Designing a nanobody against the zinc chelation protein SecC

The target is the zinc chelation protein SecC from Legionellales, or possibly one domain of it. Its site spans helices, strands and loops, mixing aromatic and aliphatic side chains with charged ones.

Target sequence: MMFQEGCPCGSDCQYVMCCGRMIEGGVRAQTPEMLMRSRYTAYTRSDIDYIDRTVAGDARRDFCARSAKRWAQSVVWQSLSVMDVSSVDAFSRVGTVTFEVRYIEQGQLCVMTEKSRFECINGEWFYVAAEVSSVSVE

Starting nanobody (VHH): QVQLQESGGGLVEAGGSLRLSCLGSGLTIRPFVDGWFRQAPGKEREFVASIYWRDGETNYADSVKGRFTISRDNAKNTVYLQMSSLKPEDTAVYYCAGFRGFDNYVWGQGTQVTVSS

Predicted structure:
Amino acid sequence: MMFQEGCPCGSDCQYVMCCGRMIEGGVRAQTPEMLMRSRYTAYTRSDIDYIDRTVAGDARRDFCARSAKRWAQSVVWQSLSVMDVSSVDAFSRVGTVTFEVRYIEQGQLCVMTEKSRFECINGEWFYVAAEVSSVSVE
Amino acid sequence: QVQLQESGGGLVEAGGSLRLSCLGSGLTIRPFVDGWFRQAPGKEREFVASIYWRDGETNYADSVKGRFTISRDNAKNTVYLQMSSLKPEDTAVYYCAGFRGFDNYVWGQGTQVTVSS
Repeated sequence: MMFQEGCPCGSDCQYVMCCGRMIEGGVRAQTPEMLMRSRYTAYTRSDIDYIDRTVAGDARRDFCARSAKRWAQSVVWQSLSVMDVSSVDAFSRVGTVTFEVRYIEQGQLCVMTEKSRFECINGEWFYVAAEVSSVSVE
Repeated sequence: QVQLQESGGGLVEAGGSLRLSCLGSGLTIRPFVDGWFRQAPGKEREFVASIYWRDGETNYADSVKGRFTISRDNAKNTVYLQMSSLKPEDTAVYYCAGFRGFDNYVWGQGTQVTVSS
């Protein structure tokens, strides 16, 4: 029997029933929030292949999987807090999620806040840009 | 906010040298990887050099190996690109960039380097 762990995204669900469905199970994220939570969880597991297949637009142009993987492996993940989510319906092609991530890098507690923009392309959500992003040390 | 500002560009004769600087401001924590890129008119932006914060590992495009050196001065919050044996083909706008984790990249506005024959 496999150990069932809580999802890193903080949803109070088990990983396999939450972000694991998208990361490992091939289920498409149905909203920007679901995609953002799954991308955070993928980072905590250093699953940069998932990050790579869920990025598009301007963010894809600059994305470097090697750097992302090395970075993700170098930090100690603490938490994700979702602060705001734009309204999305069946016709939406754009959405945003504002969130905070806490992690330890270089012995310092870092707090990253970002408003991420997502786009629905051919029925699938992708991360496309950071509209606002900042990192501070506590 | 985090901002990067390049300086040190200009006109130089083939065979000459230039040192580009990239000053970071508003950085609460330094980028995990710093890099230089360049874009010639009508061409796509291309990688030039990078340096990792933790171990100082450097990487270079084949076209600049042995001629360019990337370095970093942490006290001055500055990344350098020392360019030597410059060729007309090195003419481009040079951009510095920093990777700060996730998909968080910071780009400078660029500095023009023109190498005359």

Numbering runs sequentially along each chain, without an antibody scheme. Residues belong to the binder unless marked as the target's, and CDR1 to CDR3 are the binder's variable loops. Every structure and effect on binding described here comes from computation, not from experiment. Each variant is built on and compared with the running best, initially the starting design.

1. Gly101 in CDR3 only grazes target Trp71. What does the swap p.Gly101Phe do?

Prediction: It is predicted to be very harmful, and the starting design stays. No reliable binding pose emerges. There may be too little room for a ring, or the loop may need glycine's backbone freedom.

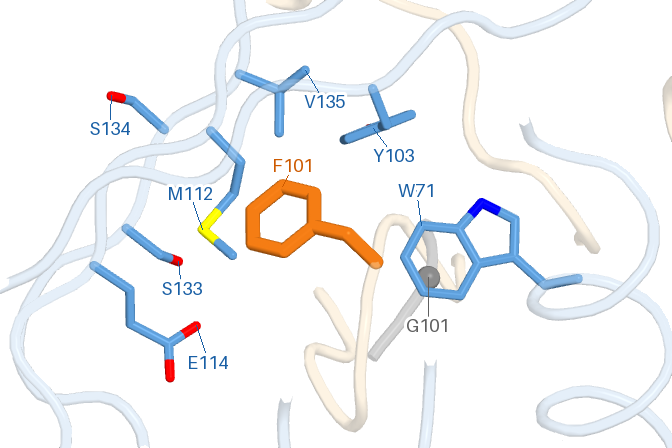
The swap p.Gly101Phe near target Trp71, Tyr103 and Met112, with the old side chain gray, the new one orange and target residues blue. Throughout, dashed lines are the polar contacts of just the one model drawn; the text counts only contacts that most of the models share.

2. Next to Gly101 and its light contact with target Trp71, Phe102 nestles among target Tyr43, Trp71, Trp77, Val101, Tyr103 and Met112. What if p.Gly101Phe and p.Phe102Gly exchange the two residues?

Prediction: Binding is predicted to weaken greatly, so neither swap is kept. The binder cannot be placed with confidence. Moving the ring one position probably empties a hydrophobic pocket, although p.Gly101Phe is damaging even alone.

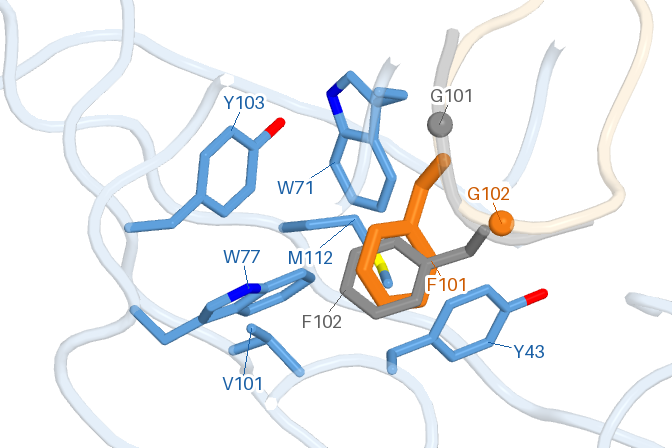
The swaps p.Gly101Phe and p.Phe102Gly, with target Tyr43, Trp71, Trp77 and Met112.

3. Phe32 in CDR1 rests against target Arg70, Trp71 and Ser74. How does p.Phe32Leu fare?

Prediction: The swap is predicted to be very harmful and is dropped. Leu32 makes no lasting contact with the target, suggesting that it lacks the ring's reach and flat face.

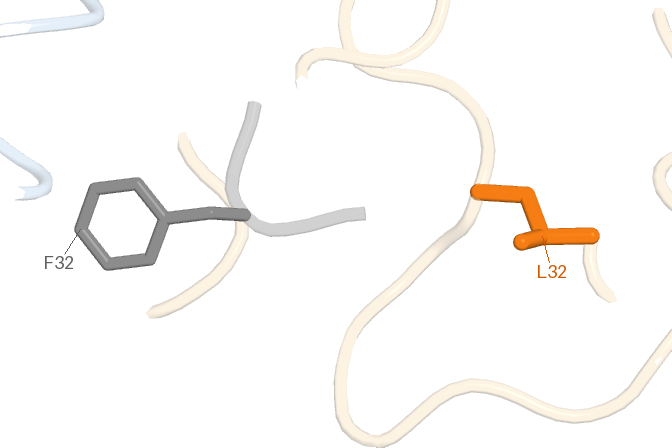
The swap p.Phe32Leu, with the old binder overlaid on the new pose and no target residues drawn.

4. Phe99 in CDR3 lies against target Ser67, Ala68 and Trp71. What follows from p.Phe99Asn?

Prediction: Much weaker binding is predicted, and Phe99 stays. The pose is uncertain, but a small polar amide is probably a poor cover for this stretch of target helix.

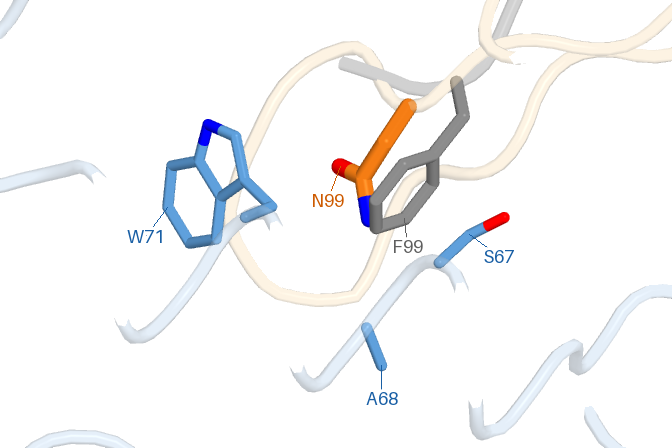
The swap p.Phe99Asn beside target Ser67, Ala68 and Trp71.

5. Gly101 has only glancing contact with target Trp71. What happens when p.Gly101Ser adds a small polar side chain?

Prediction: This is predicted to weaken binding sharply and is not kept. Ser101 packs against target Trp71, Asp103 gains contact with target Phe63, and Asn104 gains a hydrogen bond to target Glu114. These gains do not explain the result, whose cause may lie in the loop's backbone.

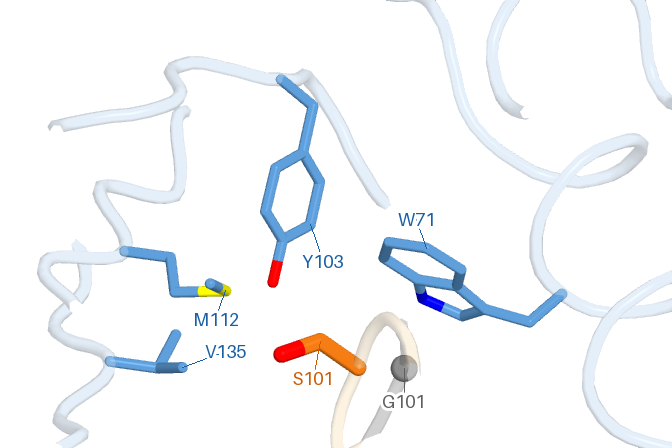
The swap p.Gly101Ser, with target Trp71, Tyr103, Met112 and Val135.

6. Tyr105 in CDR3 leans on target Asp62 and hydrogen-bonds to its backbone. What is the effect of p.Tyr105Leu?

Prediction: It is predicted to be harmful, so Tyr105 remains. Leu105 still touches target Asp62, but the hydrogen bond goes, as does framework Arg45's salt bridge to that aspartate. Packing alone apparently cannot replace these polar links.

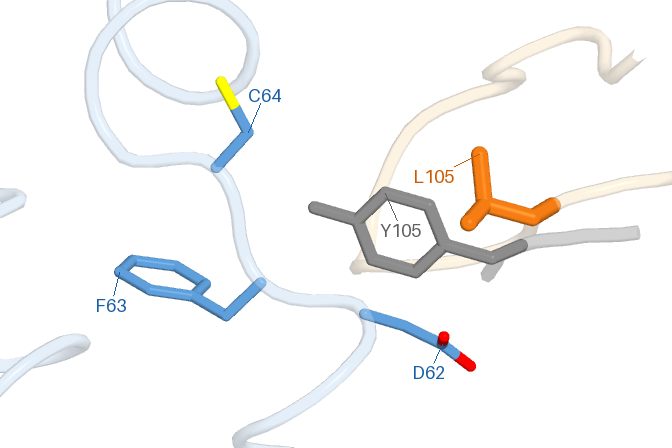
The swap p.Tyr105Leu beside target Asp62, Phe63 and Cys64.

7. Arg54 in CDR2 skims target Ser74 and Gln106, while Phe102 occupies the pocket around target Tyr43 and Trp71. How do p.Arg54Thr and p.Phe102Met fare together?

Prediction: The pair is predicted to strengthen binding, and this variant becomes the running best. Thr54 hydrogen-bonds to target Arg70, and Met102 keeps the pocket contacts except target Tyr103. Tyr52 gains packing against target Ser67, and Asn104 against target Val135. Flexible, nonpolar methionine may adapt well to the pocket, but neither swap can be credited separately.

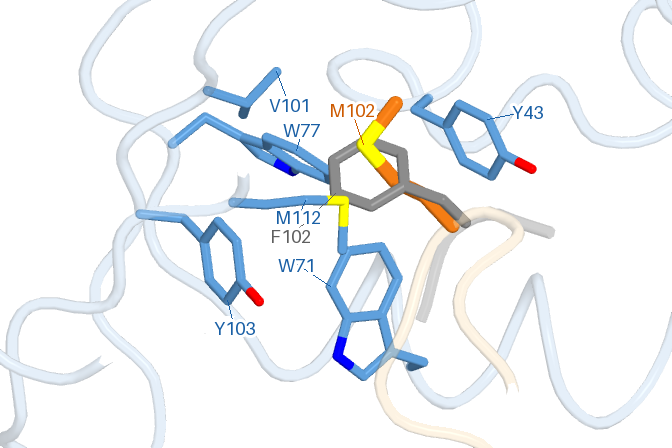
The swap p.Phe102Met among target Tyr43, Trp71, Trp77, Val101, Tyr103 and Met112.

8. Phe32 contacts target Arg70 and Trp71, while Asp103 in CDR3 forms a salt bridge with target Arg39 and touches target Tyr127. What comes of p.Phe32Trp with p.Asp103Tyr?

Prediction: Together they are predicted to be very harmful, and both are discarded. No dependable pose is found. Losing the charge pair is a plausible cause, as is added bulk at either position.

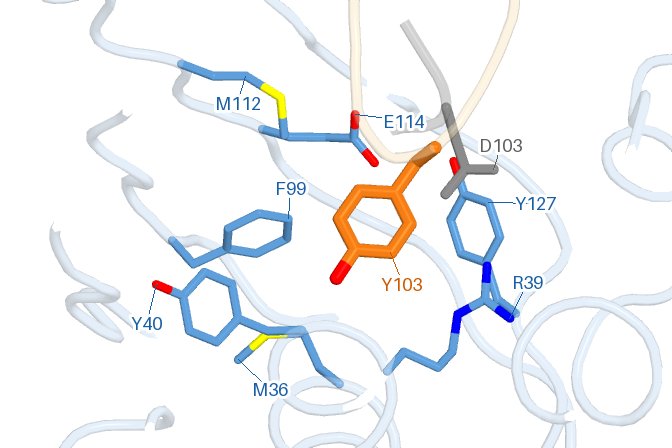
The swap p.Asp103Tyr, with target Arg39, Tyr40, Glu114 and Tyr127.

9. In the running best, Gly101 brushes target Trp71 and Met112. What does the methyl group added by p.Gly101Ala do?

Prediction: It is predicted to weaken binding greatly, so glycine stays. Ala101 packs against target Trp71, and new contacts link Asp103, Tyr105 and Trp107 to target Tyr43, Cys64 and Asp62, respectively. Meanwhile Tyr52 loses target Ser67, and Glu57 loses its salt bridge to target Arg66. As phenylalanine and serine also fare badly, the loop may need a shape that favors glycine.

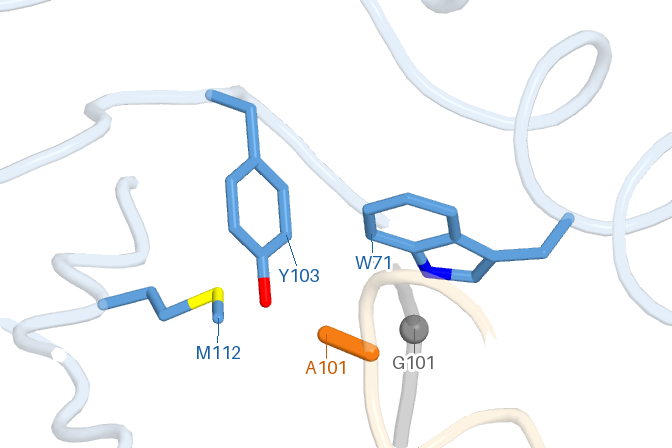
The swap p.Gly101Ala near target Trp71, Tyr103 and Met112.

10. Tyr52 in CDR2 hydrogen-bonds to target Ser67 and lies against both it and target Arg70. How does p.Tyr52Lys compare?

Prediction: Far weaker binding is predicted, and the swap is rejected. The binder's placement is unclear. Lysine removes the ring and hydroxyl, and its positive charge may be repelled by target Arg66 and Arg70.

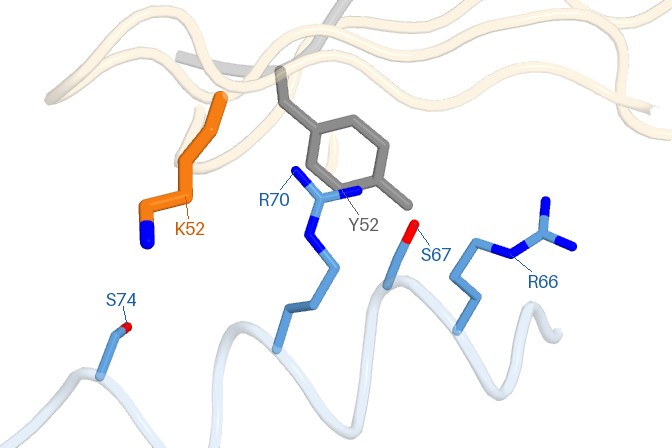
The swap p.Tyr52Lys, with target Arg66, Ser67, Arg70 and Ser74.

11. Gly101 lightly meets target Trp71 and Met112, and Tyr105 holds target Asp62 through packing and a hydrogen bond. What results from p.Gly101Ser plus p.Tyr105Ile?

Prediction: The combination is predicted to be very harmful, leaving the running best unchanged. It yields no trustworthy pose. Serine could be enough to account for this, given variant 5, and losing tyrosine's hydrogen bond may add to the cost.

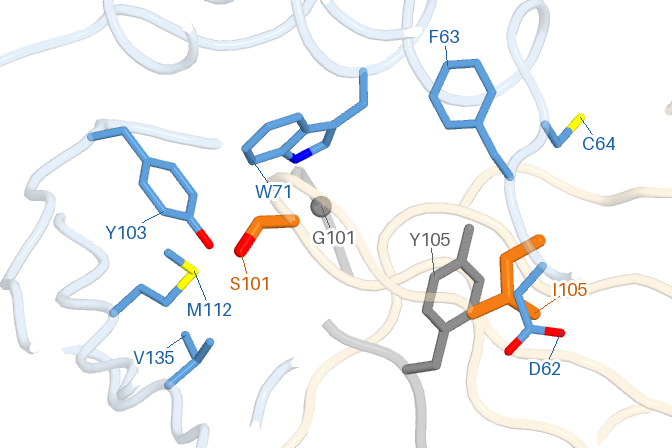
The swaps p.Gly101Ser and p.Tyr105Ile, with target Asp62, Phe63, Trp71 and Met112.

12. Trp53 in CDR2 rests on target Gln106, and Met102 sits among target Tyr43, Trp71, Trp77, Val101 and Met112. What do p.Trp53Thr and p.Met102Val do?

Prediction: They are predicted to weaken binding severely and are not carried forward. The pose is unresolved. Short, branched valine may underfill the pocket, though the loss of tryptophan could also contribute.

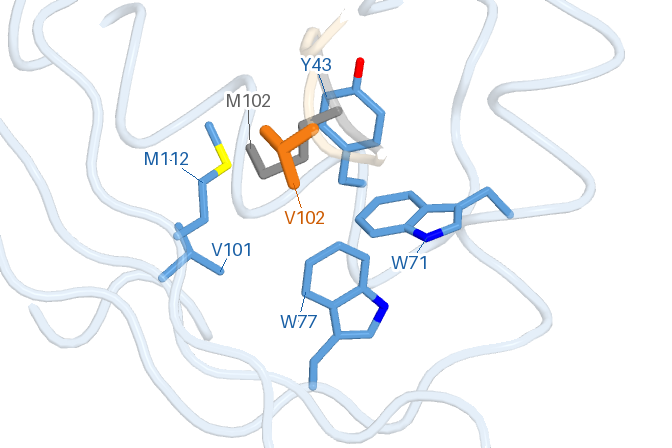
The swap p.Met102Val among target Tyr43, Trp71, Trp77, Val101 and Met112.

13. Thr28 in CDR1 makes marginal contact with target Val135, Ser136 and Val137. What happens with p.Thr28Val?

Prediction: The swap is predicted to be harmless but of no clear benefit, so Thr28 stays. Val28 packs against target Val137, and Asp103 gains a hydrogen bond to target Tyr43. This seemingly peripheral position accepts either a hydroxyl or a methyl group.

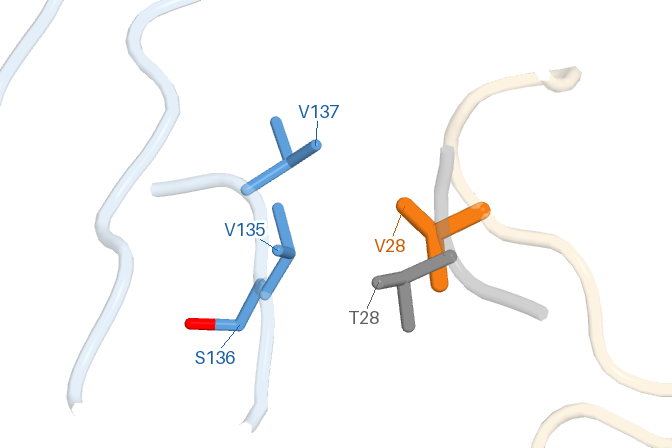
The swap p.Thr28Val beside target Val135, Ser136 and Val137.

14. Glu57 in CDR2 forms salt bridges with target Arg66 and Arg70, while Met102 fills the pocket by target Trp71. How does p.Glu57Tyr fare with p.Met102Ile?

Prediction: This variant is predicted to bind much more weakly and is set aside. No convincing pose appears. Tyrosine removes a complementary charge, and isoleucine's branch near the backbone may fit the pocket poorly. Either could be responsible.

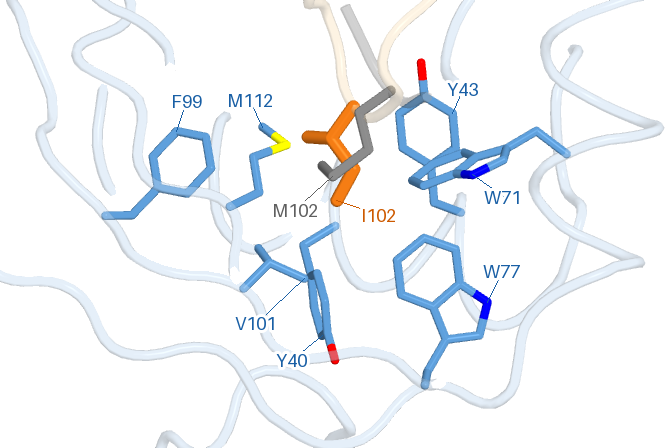
The swap p.Met102Ile, with target Tyr40, Tyr43, Trp71, Trp77 and Met112.

15. Tyr105 lies against target Asp62 and bonds to its backbone. What if p.Tyr105Arg puts a positive charge there?

Prediction: The change is predicted to be very harmful, and tyrosine is retained. The pose is too uncertain to show any salt bridge. Taken with the leucine result, this suggests that tyrosine's ring and hydroxyl matter more here than an opposite charge.

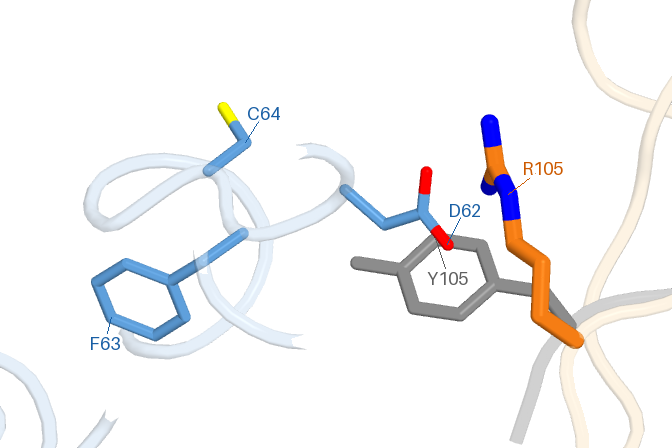
The p.Tyr105Arg variant overlaid on the earlier design's pose, with target Asp62, Phe63 and Cys64.

16. Tyr52 engages target Ser67 and Arg70, and Asp55 in CDR2 forms a salt bridge with the same arginine. What is the effect of p.Tyr52Asn with p.Asp55Gln?

Prediction: Binding is predicted to weaken greatly, so both are dropped. The binder has no well-defined placement. The amides can still form hydrogen bonds, but probably cannot make up for the lost ring, the lost charge or both.

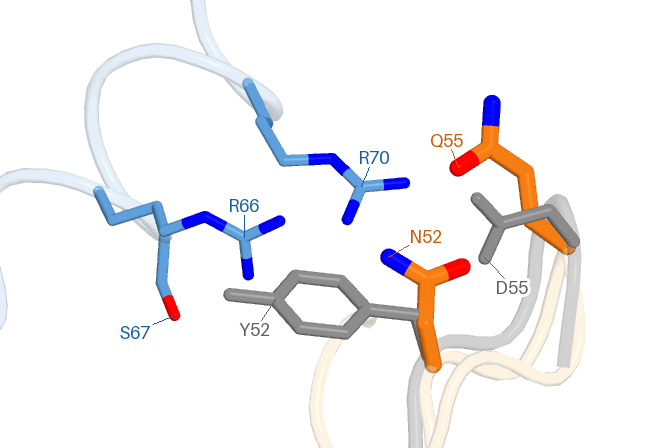
The variant with p.Tyr52Asn and p.Asp55Gln overlaid on the earlier design's pose, with target Arg66, Ser67 and Arg70.

17. Arg100 in CDR3 only just reaches target Trp71, Tyr103, Met112 and Val135. What follows from p.Arg100Leu?

Prediction: The swap is predicted to be helpful and joins the running best. Leu100 packs against target Val135. Ile29 and Arg30 gain contact with target Glu105, including a salt bridge from Arg30, while Phe32 leaves target Arg70 and Trp71 and Tyr52 loses its hydrogen bond to target Ser67. Leucine likely suits this largely nonpolar patch better than a charged group does, and the shift in CDR1 contacts may contribute.

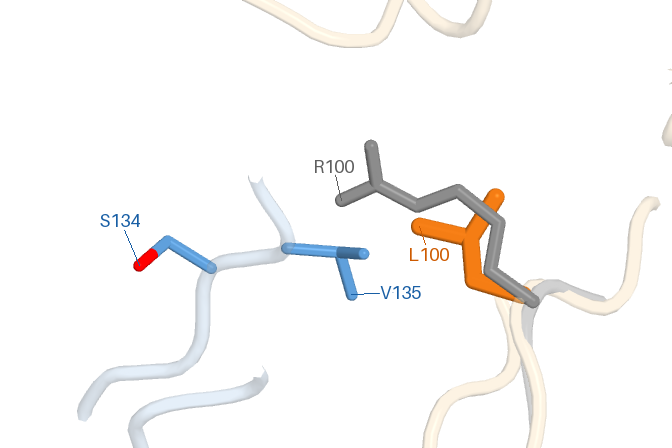
The swap p.Arg100Leu beside target Ser134 and Val135.

18. Trp53 touches target Gln106, and Glu57 pairs with target Arg66 and Arg70. How do p.Trp53Ile and p.Glu57Asp fare?

Prediction: They are predicted to leave binding about the same and are not adopted. Asp57 keeps both salt bridges, while Ile53 has no stable contact. Thr28 and Ile29 engage target Val135 and Phe32 regains target Arg70, but Ile29 loses target Glu105, Gln108 and Val137. Charge may matter more than length at position 57, and Trp53 appears replaceable in this setting.

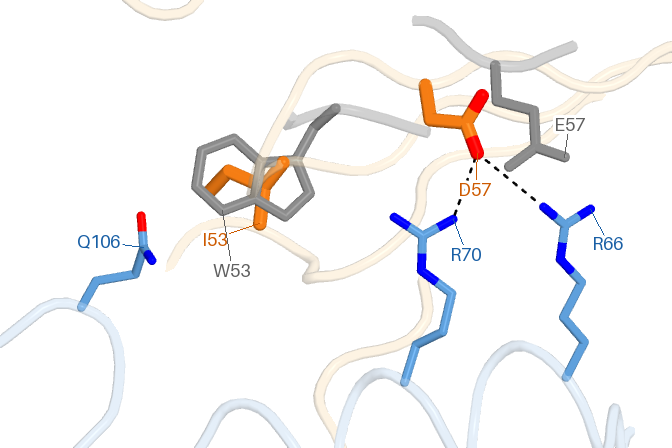
The swaps p.Trp53Ile and p.Glu57Asp, with target Arg66, Arg70 and Gln106.

The overall best is variant 17, carrying p.Arg54Thr, p.Arg100Leu and p.Phe102Met. It is predicted to bind far better than the starting design, with moderate confidence in the modelled interface.

Final sequence: QVQLQESGGGLVEAGGSLRLSCLGSGLTIRPFVDGWFRQAPGKEREFVASIYWTDGETNYADSVKGRFTISRDNAKNTVYLQMSSLKPEDTAVYYCAGFLGMDNYVWGQGTQVTVSS

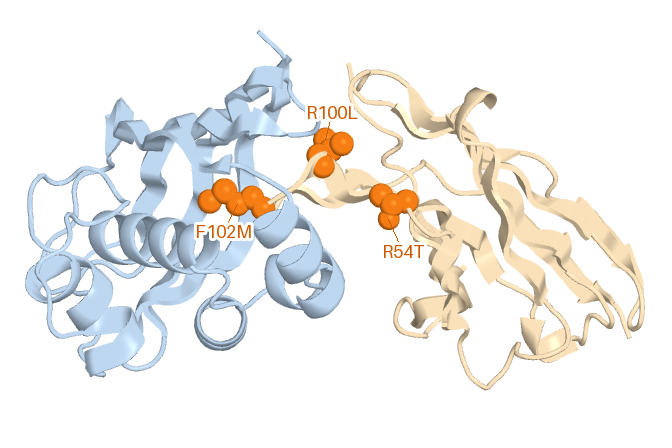
The whole final complex, with the target pale blue, the binder pale orange and side chains that differ from the start as orange spheres.

What does this target want from a binder? The predictions favor an interface centered on CDR3, with aromatic Phe99 against the target helix bearing Trp71, nonpolar Leu100 on target Val135, and glycine at 101. The hydrophobic pocket takes methionine or phenylalanine at binder position 102. Acidic Asp103 pairs with target Arg39, Asn104 hydrogen-bonds to target Ser133, and Tyr105 offers a ring and hydrogen bonding to the target loop around Phe63.

Around this core, they favor aromatic Tyr52 on target Arg70 and an acid at 57 facing target Arg66 and Arg70. In the final model, Arg30 and Arg45 add salt bridges to target Glu105 and Asp62, respectively. Binder positions 28 and 53 look more tolerant.

The predictions argue against adding even a small side chain at binder position 101, and against the nonaromatic replacements tried at 32, 52, 99 and 105. With less certainty, because those swaps come in pairs, they also disfavor glycine, valine or isoleucine at 102 and removal of the negative charge at 55, 57 or 103.